The target is a polyketide cyclase from Branchiibius: MVTTERTFRVNVPVERARAYLRDFANAIDWDPGTVSCVQQDDGPIAQGTKWDNVSEVFGRKTDLTYELTRDDPQRIIFKGTNKTATSIDDITLTEIGDGALDLRYRSEVTFNGIAKVASPFLKVAFTKIAAEMERDMPGIIEQKA

The starting binder is an antibody Fv: VH: QVQLVQSGAEVKKPGSSVKVSCKASGGNFNNLAISWVRQAPGQGLEWMGWILLSNGLTNYAQKFQGRVIITADESSNTAYMELNSLKSEDTAVYYCAKSYVFIKPYSPTPIQSPLRIWGQGTMVTVSS VL: DIVLTQTPLSLPVSLGDQASISCRSSQSLLYTDDSDLLHWYLQKPGQSPKLLIYKASKRFSGVPDRFSGSGSGTDFTLKISRVEAEDLGVYFCSQNLVGYPITFGAGTKLELK

Predicted structure:
Amino acid sequence: MVTTERTFRVNVPVERARAYLRDFANAIDWDPGTVSCVQQDDGPIAQGTKWDNVSEVFGRKTDLTYELTRDDPQRIIFKGTNKTATSIDDITLTEIGDGALDLRYRSEVTFNGIAKVASPFLKVAFTKIAAEMERDMPGIIEQKA
Amino acid sequence: QVQLVQSGAEVKKPGSSVKVSCKASGGNFNNLAISWVRQAPGQGLEWMGWILLSNGLTNYAQKFQGRVIITADESSNTAYMELNSLKSEDTAVYYCAKSYVFIKPYSPTPIQSPLRIWGQGTMVTVSS
Amino acid sequence: DIVLTQTPLSLPVSLGDQASISCRSSQSLLYTDDSDLLHWYLQKPGQSPKLLIYKASKRFSGVPDRFSGSGSGTDFTLKISRVEAEDLGVYFCSQNLVGYPITFGAGTKLELK
Repeated sequence: MVTTERTFRVNVPVERARAYLRDFANAIDWDPGTVSCVQQDDGPIAQGTKWDNVSEVFGRKTDLTYELTRDDPQRIIFKGTNKTATSIDDITLTEIGDGALDLRYRSEVTFNGIAKVASPFLKVAFTKIAAEMERDMPGIIEQKA
Repeated sequence: QVQLVQSGAEVKKPGSSVKVSCKASGGNFNNLAISWVRQAPGQGLEWMGWILLSNGLTNYAQKFQGRVIITADESSNTAYMELNSLKSEDTAVYYCAKSYVFIKPYSPTPIQSPLRIWGQGTMVTVSS
Repeated sequence: DIVLTQTPLSLPVSLGDQASISCRSSQSLLYTDDSDLLHWYLQKPGQSPKLLIYKASKRFSGVPDRFSGSGSGTDFTLKISRVEAEDLGVYFCSQNLVGYPITFGAGTKLELK
């Protein structure tokens, strides 16, 4: 299991940030690893909504199915799965006041079978991705939410 | 729930122009694209082009380049298809269809989802 | 442009039959994410097309499991395990391979004998 966690300030109200972040199709904007992300149905977003996600790591593209497993006012959890991996993206939004929030992004990736051998090397790559997200997500959310 | 609603049927003379509207409701508008596809009576489907609603970027099929103009009004989530210099061969049902288009800074070629939801179609008849 | 050839063009059936429709592409539709960018649509009489199957084998939301897609590269098949009256109409395959204009097969009319 590879874990990363970053907490950073975003200068938008919690309600706006949540509305933007709970739609996982928007990961194309803020996740460097996302190539495409399409909601499987065309209904309103709710707990249990799923996305077809294509991600790229080390130049290799792979499909994952992501599901919105928690859809609370201050906590959003996405679970991504395919044959080789499970990804948990756990987002906490804490209101600071004055139209600002603290965003905690926790990522947990578990690999199955022979992919498990690459876990120590993937820690370095995911740590870099988490740093990029911490740097870039505030501006993206402030612009697009 | 998600719907594309098109403007009504039109009868046009050769040499004139037609402009068909397609209003999208519901769903995620980030990366939303509207494609236009036509179907002549008793014929197959012919893709004409798409527009990305967020920034107005277009992609046209070569056959229609120079005759079709696809535009959008992001504030109303409405796409428009204008076909100029109409001929009798342009008699068809014109469909709009929803897809998603993804463009990354490092990838020059847009990635498009399939055409997921289609409008009801707009019959355009070109006759003298 | 990528040419899609469907066979048969007309497929007469009785209700309850299994139906099989073929689509052959002039070039491989396999993309770098290991998915085949081949899709199936049904157009019922007097209606607009509706997406059934995408990326060769994935059922779109709300599509019954009697529909299945298979194949890879250049050869693709749509199967209906037990044809129902609501399945009658014209089936189109379509491709949206990255870097190419969207094209459609000529269609296969599924109709009662």

The heavy chain meets a target helix around I28, a strand through V38 and the loop carrying D42. The light chain faces strand residues D52, K61 and D63. Numbering is sequential along each chain, and each step edits the best design so far, called the template. All structures and effects on binding come from computation rather than experiment.

## Step 1: Heavy-chain 104 and 116

The short version for heavy-chain K104R and R116I: likely far worse binding. The variant cannot be placed reliably. In the template, R116 forms a salt bridge with target D42 and hydrogen-bonds to the Q39 and Q40 backbone, which an isoleucine side chain cannot do. K104 binds the target backbone at I28 and T34.

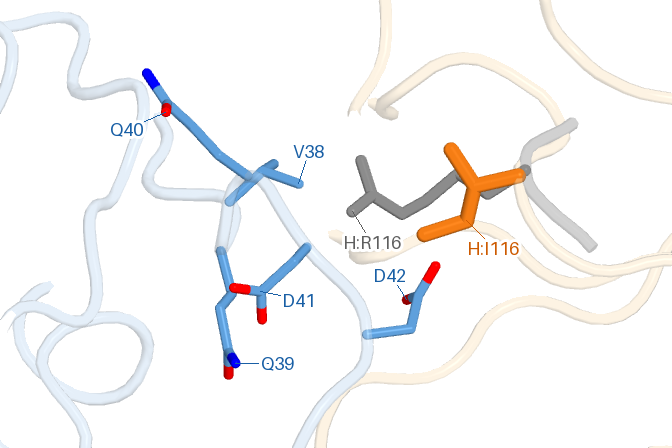
Heavy-chain R116I overlaid on the template pose near target Q39, Q40 and D42, with the old side chain gray, the new orange and the target blue. The close-ups each come from a single predicted structure, whose polar contacts are dashed; a bond that most other predictions lack is treated as absent in the text.

## Step 2: Heavy-chain 31, 100, 111 and 113

For heavy-chain N31Q, Y100N, I111V and S113D, we'd expect binding far weaker than the template's. No dependable pose emerges. Losing the Y100 ring against target V38 is a plausible cause, since the other three residues only graze the target, but no edit is isolated.

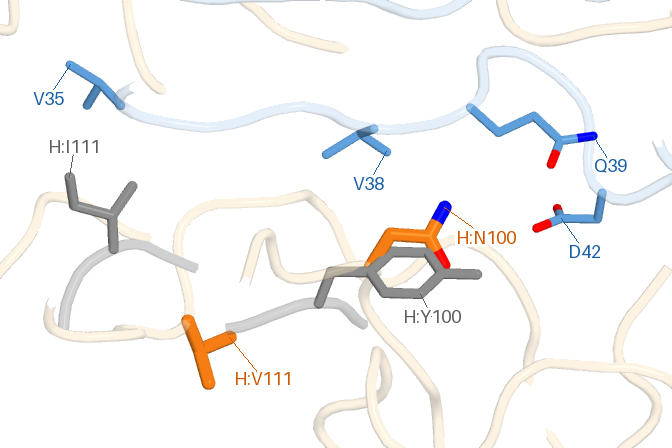
Heavy-chain Y100N and I111V overlaid on the template pose near target V35 and V38.

## Step 3: Heavy-chain 102 and 104

With heavy-chain F102Y and K104R, predicted engagement of the target wanes sharply. The binding geometry becomes uncertain. The template's F102 nestles against target I28, S36 and V38, a largely nonpolar patch that may not accommodate an added hydroxyl.

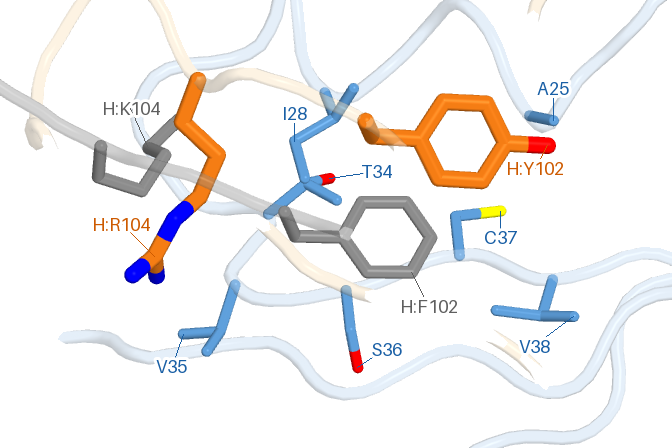
Heavy-chain F102Y and K104R near target I28, T34, S36 and V38.

## Step 4: Heavy-chain 104 and 117

Edited by heavy-chain K104R and I117Q, the binder is predicted to hold the target about as strongly. R104 keeps the backbone hydrogen bond to target T34, trades I28 for P32 and leans on V35. Q117 only brushes D42. Arginine seems tolerated at 104, which points to R116I and F102Y as the likelier causes of the earlier losses.

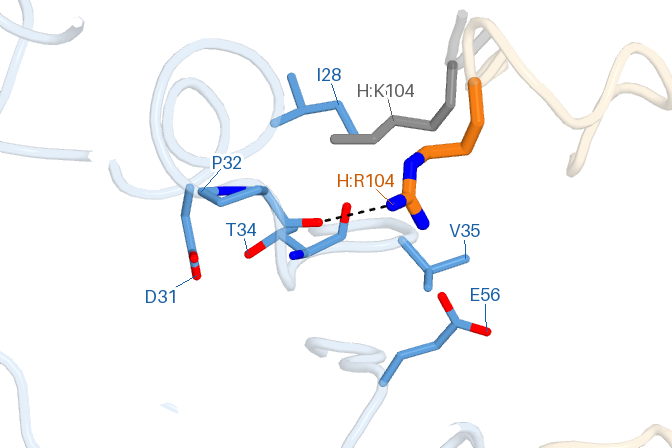
Heavy-chain K104R near target I28, P32, T34 and V35.

## Step 5: Heavy-chain 102, light-chain 61

Heavy-chain F102L and light-chain S61N: a far worse binder, by prediction. The model finds no trustworthy pose. Leucine is nonpolar but lacks the broad, flat ring that spans target I28 to V38. The edit to S61, which rests against target D41, may also contribute.

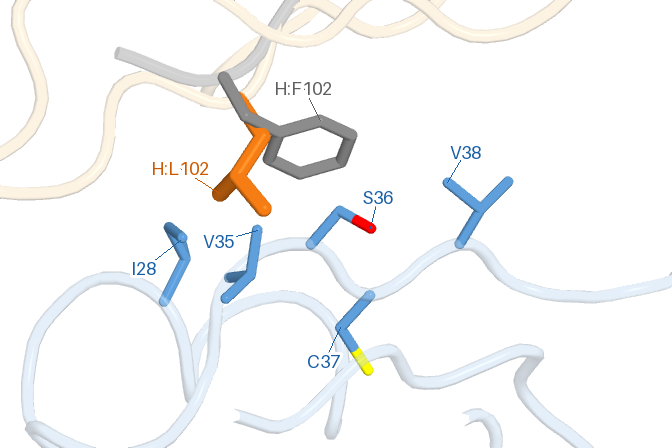
Heavy-chain F102L overlaid on the template pose near target I28, S36 and V38.

## Step 6: Heavy-chain 30, light-chain 33

Under heavy-chain N30E and light-chain D33I, the modelled interaction is favoured. E30 exchanges hydrogen bonds to target N26 and D29 for a salt bridge with K144. I33 scarcely reaches target K61, but removes a negative charge beside D63. Either change could outweigh the lost salt bridge between light-chain K58 and target D63. This variant becomes the template.

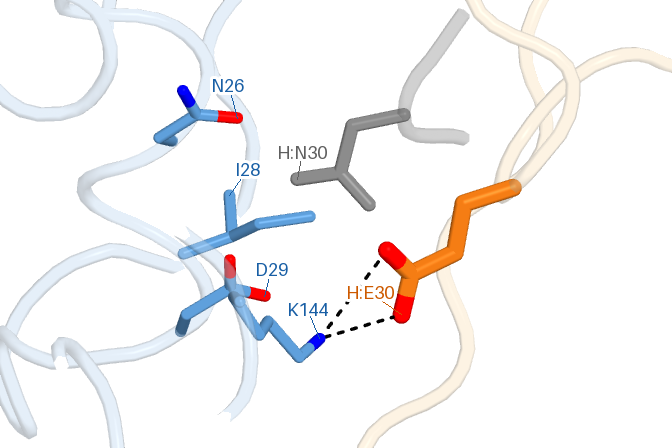
Heavy-chain N30E near target N26, D29 and K144.

## Step 7: Heavy-chain 100, 102 and 116, light-chain 61

The short version for heavy-chain Y100W, F102M and R116F with light-chain S61M: likely much worse binding. W100 still meets target V38, and M61 rests on D41. However, M102 loses C37 and V38, while F116 gives up both the D42 salt bridge and the Q39 backbone bond. These two losses probably matter most.

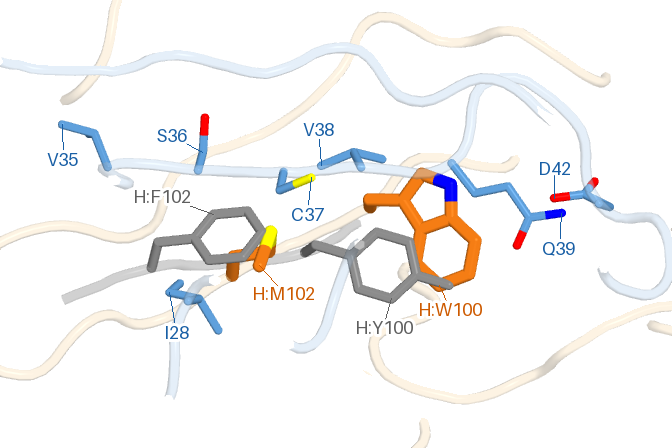
Heavy-chain F102M and Y100W near target I28, S36, C37 and V38.

## Step 8: Heavy-chain 117, light-chain 33

For heavy-chain I117N and light-chain I33E, we'd expect stronger binding than the template's. Two marginal contacts become polar bonds: N117 hydrogen-bonds to target D42, and E33 forms a salt bridge with R60. Being longer than the original aspartate, glutamate may reach R60 while avoiding D63. Both edits are carried forward.

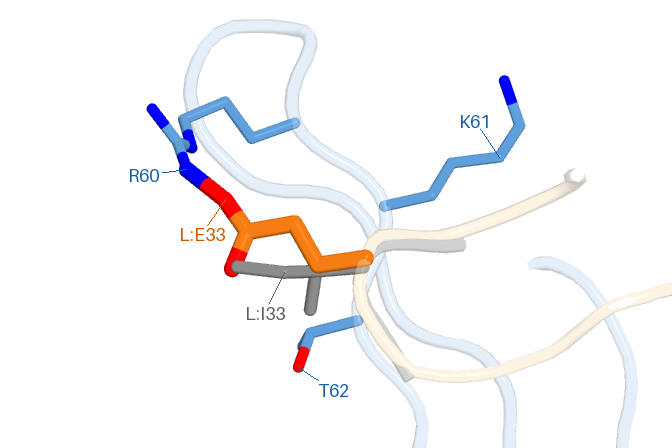
Light-chain I33E near target R60 and K61.

## Step 9: Heavy-chain 102, light-chain 32, 33 and 61

With heavy-chain F102G and light-chain T32N, E33I and S61P, computed engagement falls steeply. Glycine all but vacates the target's I28–V38 patch, and I33 forfeits the R60 salt bridge. N32 keeps a hydrogen bond to target D63 but loses K61, while P61 meets Q40 and D41. The link from heavy-chain E30 to target K144 also disappears.

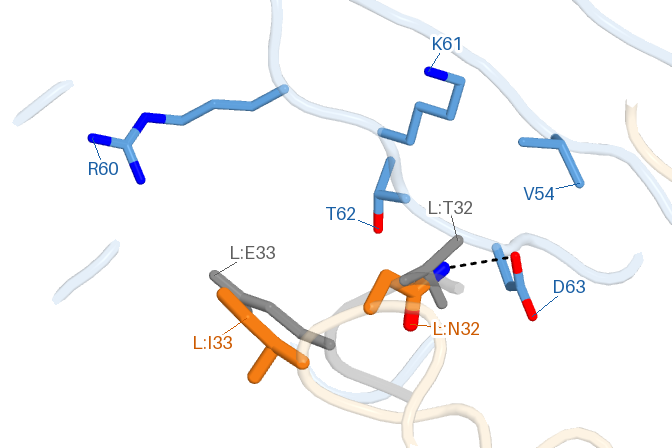
Light-chain T32N and E33I near target R60, K61 and D63.

## Step 10: Heavy-chain 110 and 111

Given heavy-chain P110T and I111S, the binder is expected to bind about as strongly. Position 110 makes no lasting contact either way, and 111 only skims the target strand around V35. Little seems at stake here, and the template stands.

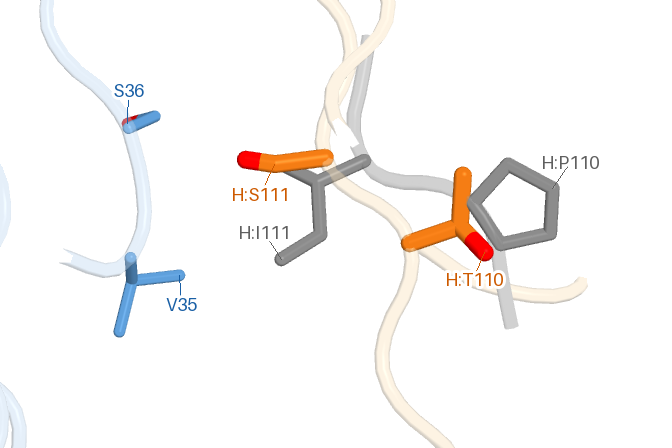
Heavy-chain P110T and I111S near target V35 and S36.

## Step 11: Heavy-chain 30, light-chain 99

Heavy-chain E30K and light-chain G99D: essentially no change in predicted binding. K30 gains a salt bridge with target D29 and a hydrogen bond to N26, but faces the like charge of its former partner K144. These effects may cancel. D99 makes no stable contact, and neither edit is kept.

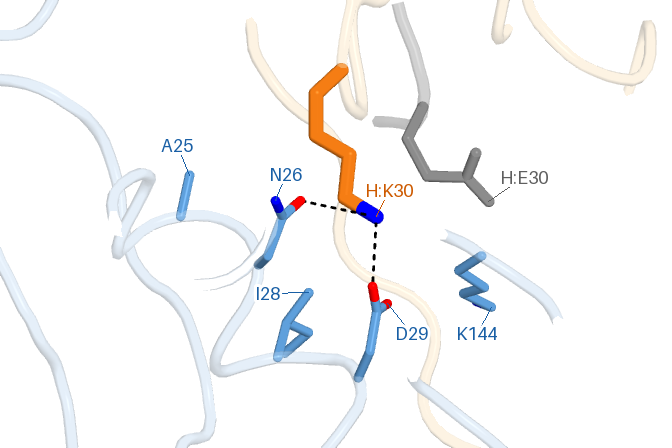
Heavy-chain E30K near target N26, D29 and K144.

## Step 12: Heavy-chain 104, light-chain 32

Under heavy-chain K104L and light-chain T32Y, the modelled interaction is disfavoured. Leucine cannot maintain the hydrogen bond to the target's T34 backbone. Y32 extends its contacts to target V54 and T62, but may crowd its neighbours: light-chain Y31 loses V54 and K61, and E33 loses R60.

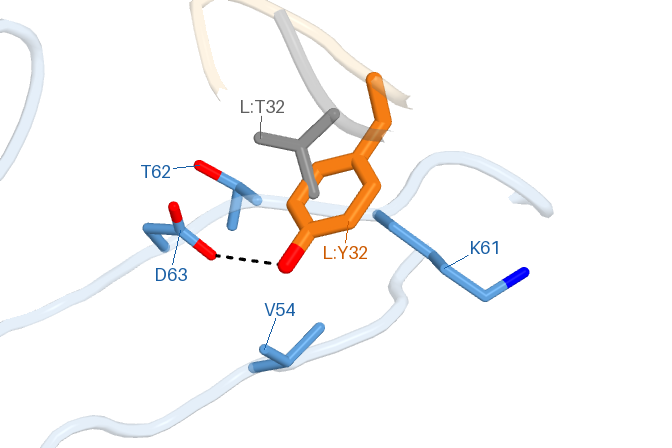
Light-chain T32Y near target V54, K61, T62 and D63.

## Step 13: Light-chain 31, 32, 54 and 55

The short version for light-chain Y31V, T32K, Y54R and K55Y: likely far worse binding. No reliable placement results. In the template, Y31 lies against target V54 and K61, Y54 hydrogen-bonds to D52, and T32 and K55 both bind D63. With all four replaced, the cause cannot be singled out.

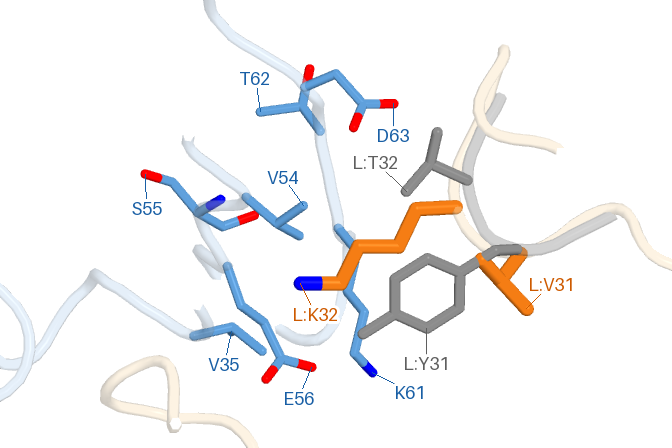
Light-chain T32K and Y31V overlaid on the template pose near target V54, K61 and D63.

## Step 14: Heavy-chain 30 and 99, light-chain 30 and 98

For heavy-chain E30K and S99M with light-chain L30Q and V98P, we'd expect binding stronger than the template's. K30 again pairs with target D29 and N26, and light-chain T32 takes over target V54 from Y31. The other three edited residues make no sustained contact. Since E30K brought no gain in step 11, they may act through loop shape, but the contacts do not explain the improvement. All four edits are kept.

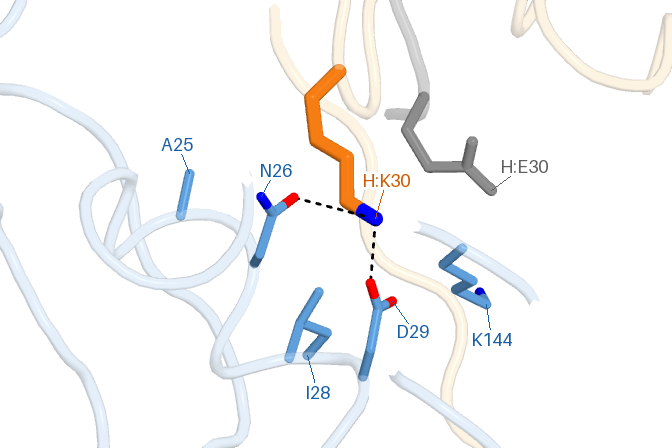
Heavy-chain E30K near target N26, D29 and K144.

## What the target asks of a binder

The best design comes from step 14 and is predicted, with a confidently modelled interface, to bind far better than the start: VH: QVQLVQSGAEVKKPGSSVKVSCKASGGNFKNLAISWVRQAPGQGLEWMGWILLSNGLTNYAQKFQGRVIITADESSNTAYMELNSLKSEDTAVYYCAKMYVFIKPYSPTPIQSPLRNWGQGTMVTVSS VL: DIVLTQTPLSLPVSLGDQASISCRSSQSLQYTEDSDLLHWYLQKPGQSPKLLIYKASKRFSGVPDRFSGSGSGTDFTLKISRVEAEDLGVYFCSQNLPGYPITFGAGTKLELK

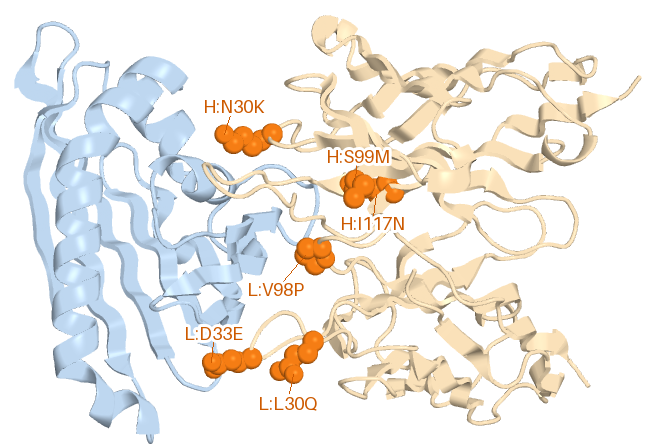
The final complex, with the target pale blue, the binder pale orange and side chains that differ from the start as orange spheres.

On the heavy chain, the predictions favour phenylalanine at 102 across target I28 to V38, with aromatic Y100 beside it. They favour basic K98 and R116 opposite D42, and lysine or arginine at 104 to bind the T34 backbone. Position 30 accepts either charge, pairing with D29 or K144.

On the light chain, they favour glutamate at 33 for target R60, Y31 against K61, compact T32 and basic K55 at D63, and Y54 and K58 at D52.

The edits to avoid are replacing heavy-chain F102, putting nonpolar residues at heavy-chain 104 or 116, and enlarging light-chain T32. Every such variant has weaker predicted binding, although each also carries other edits.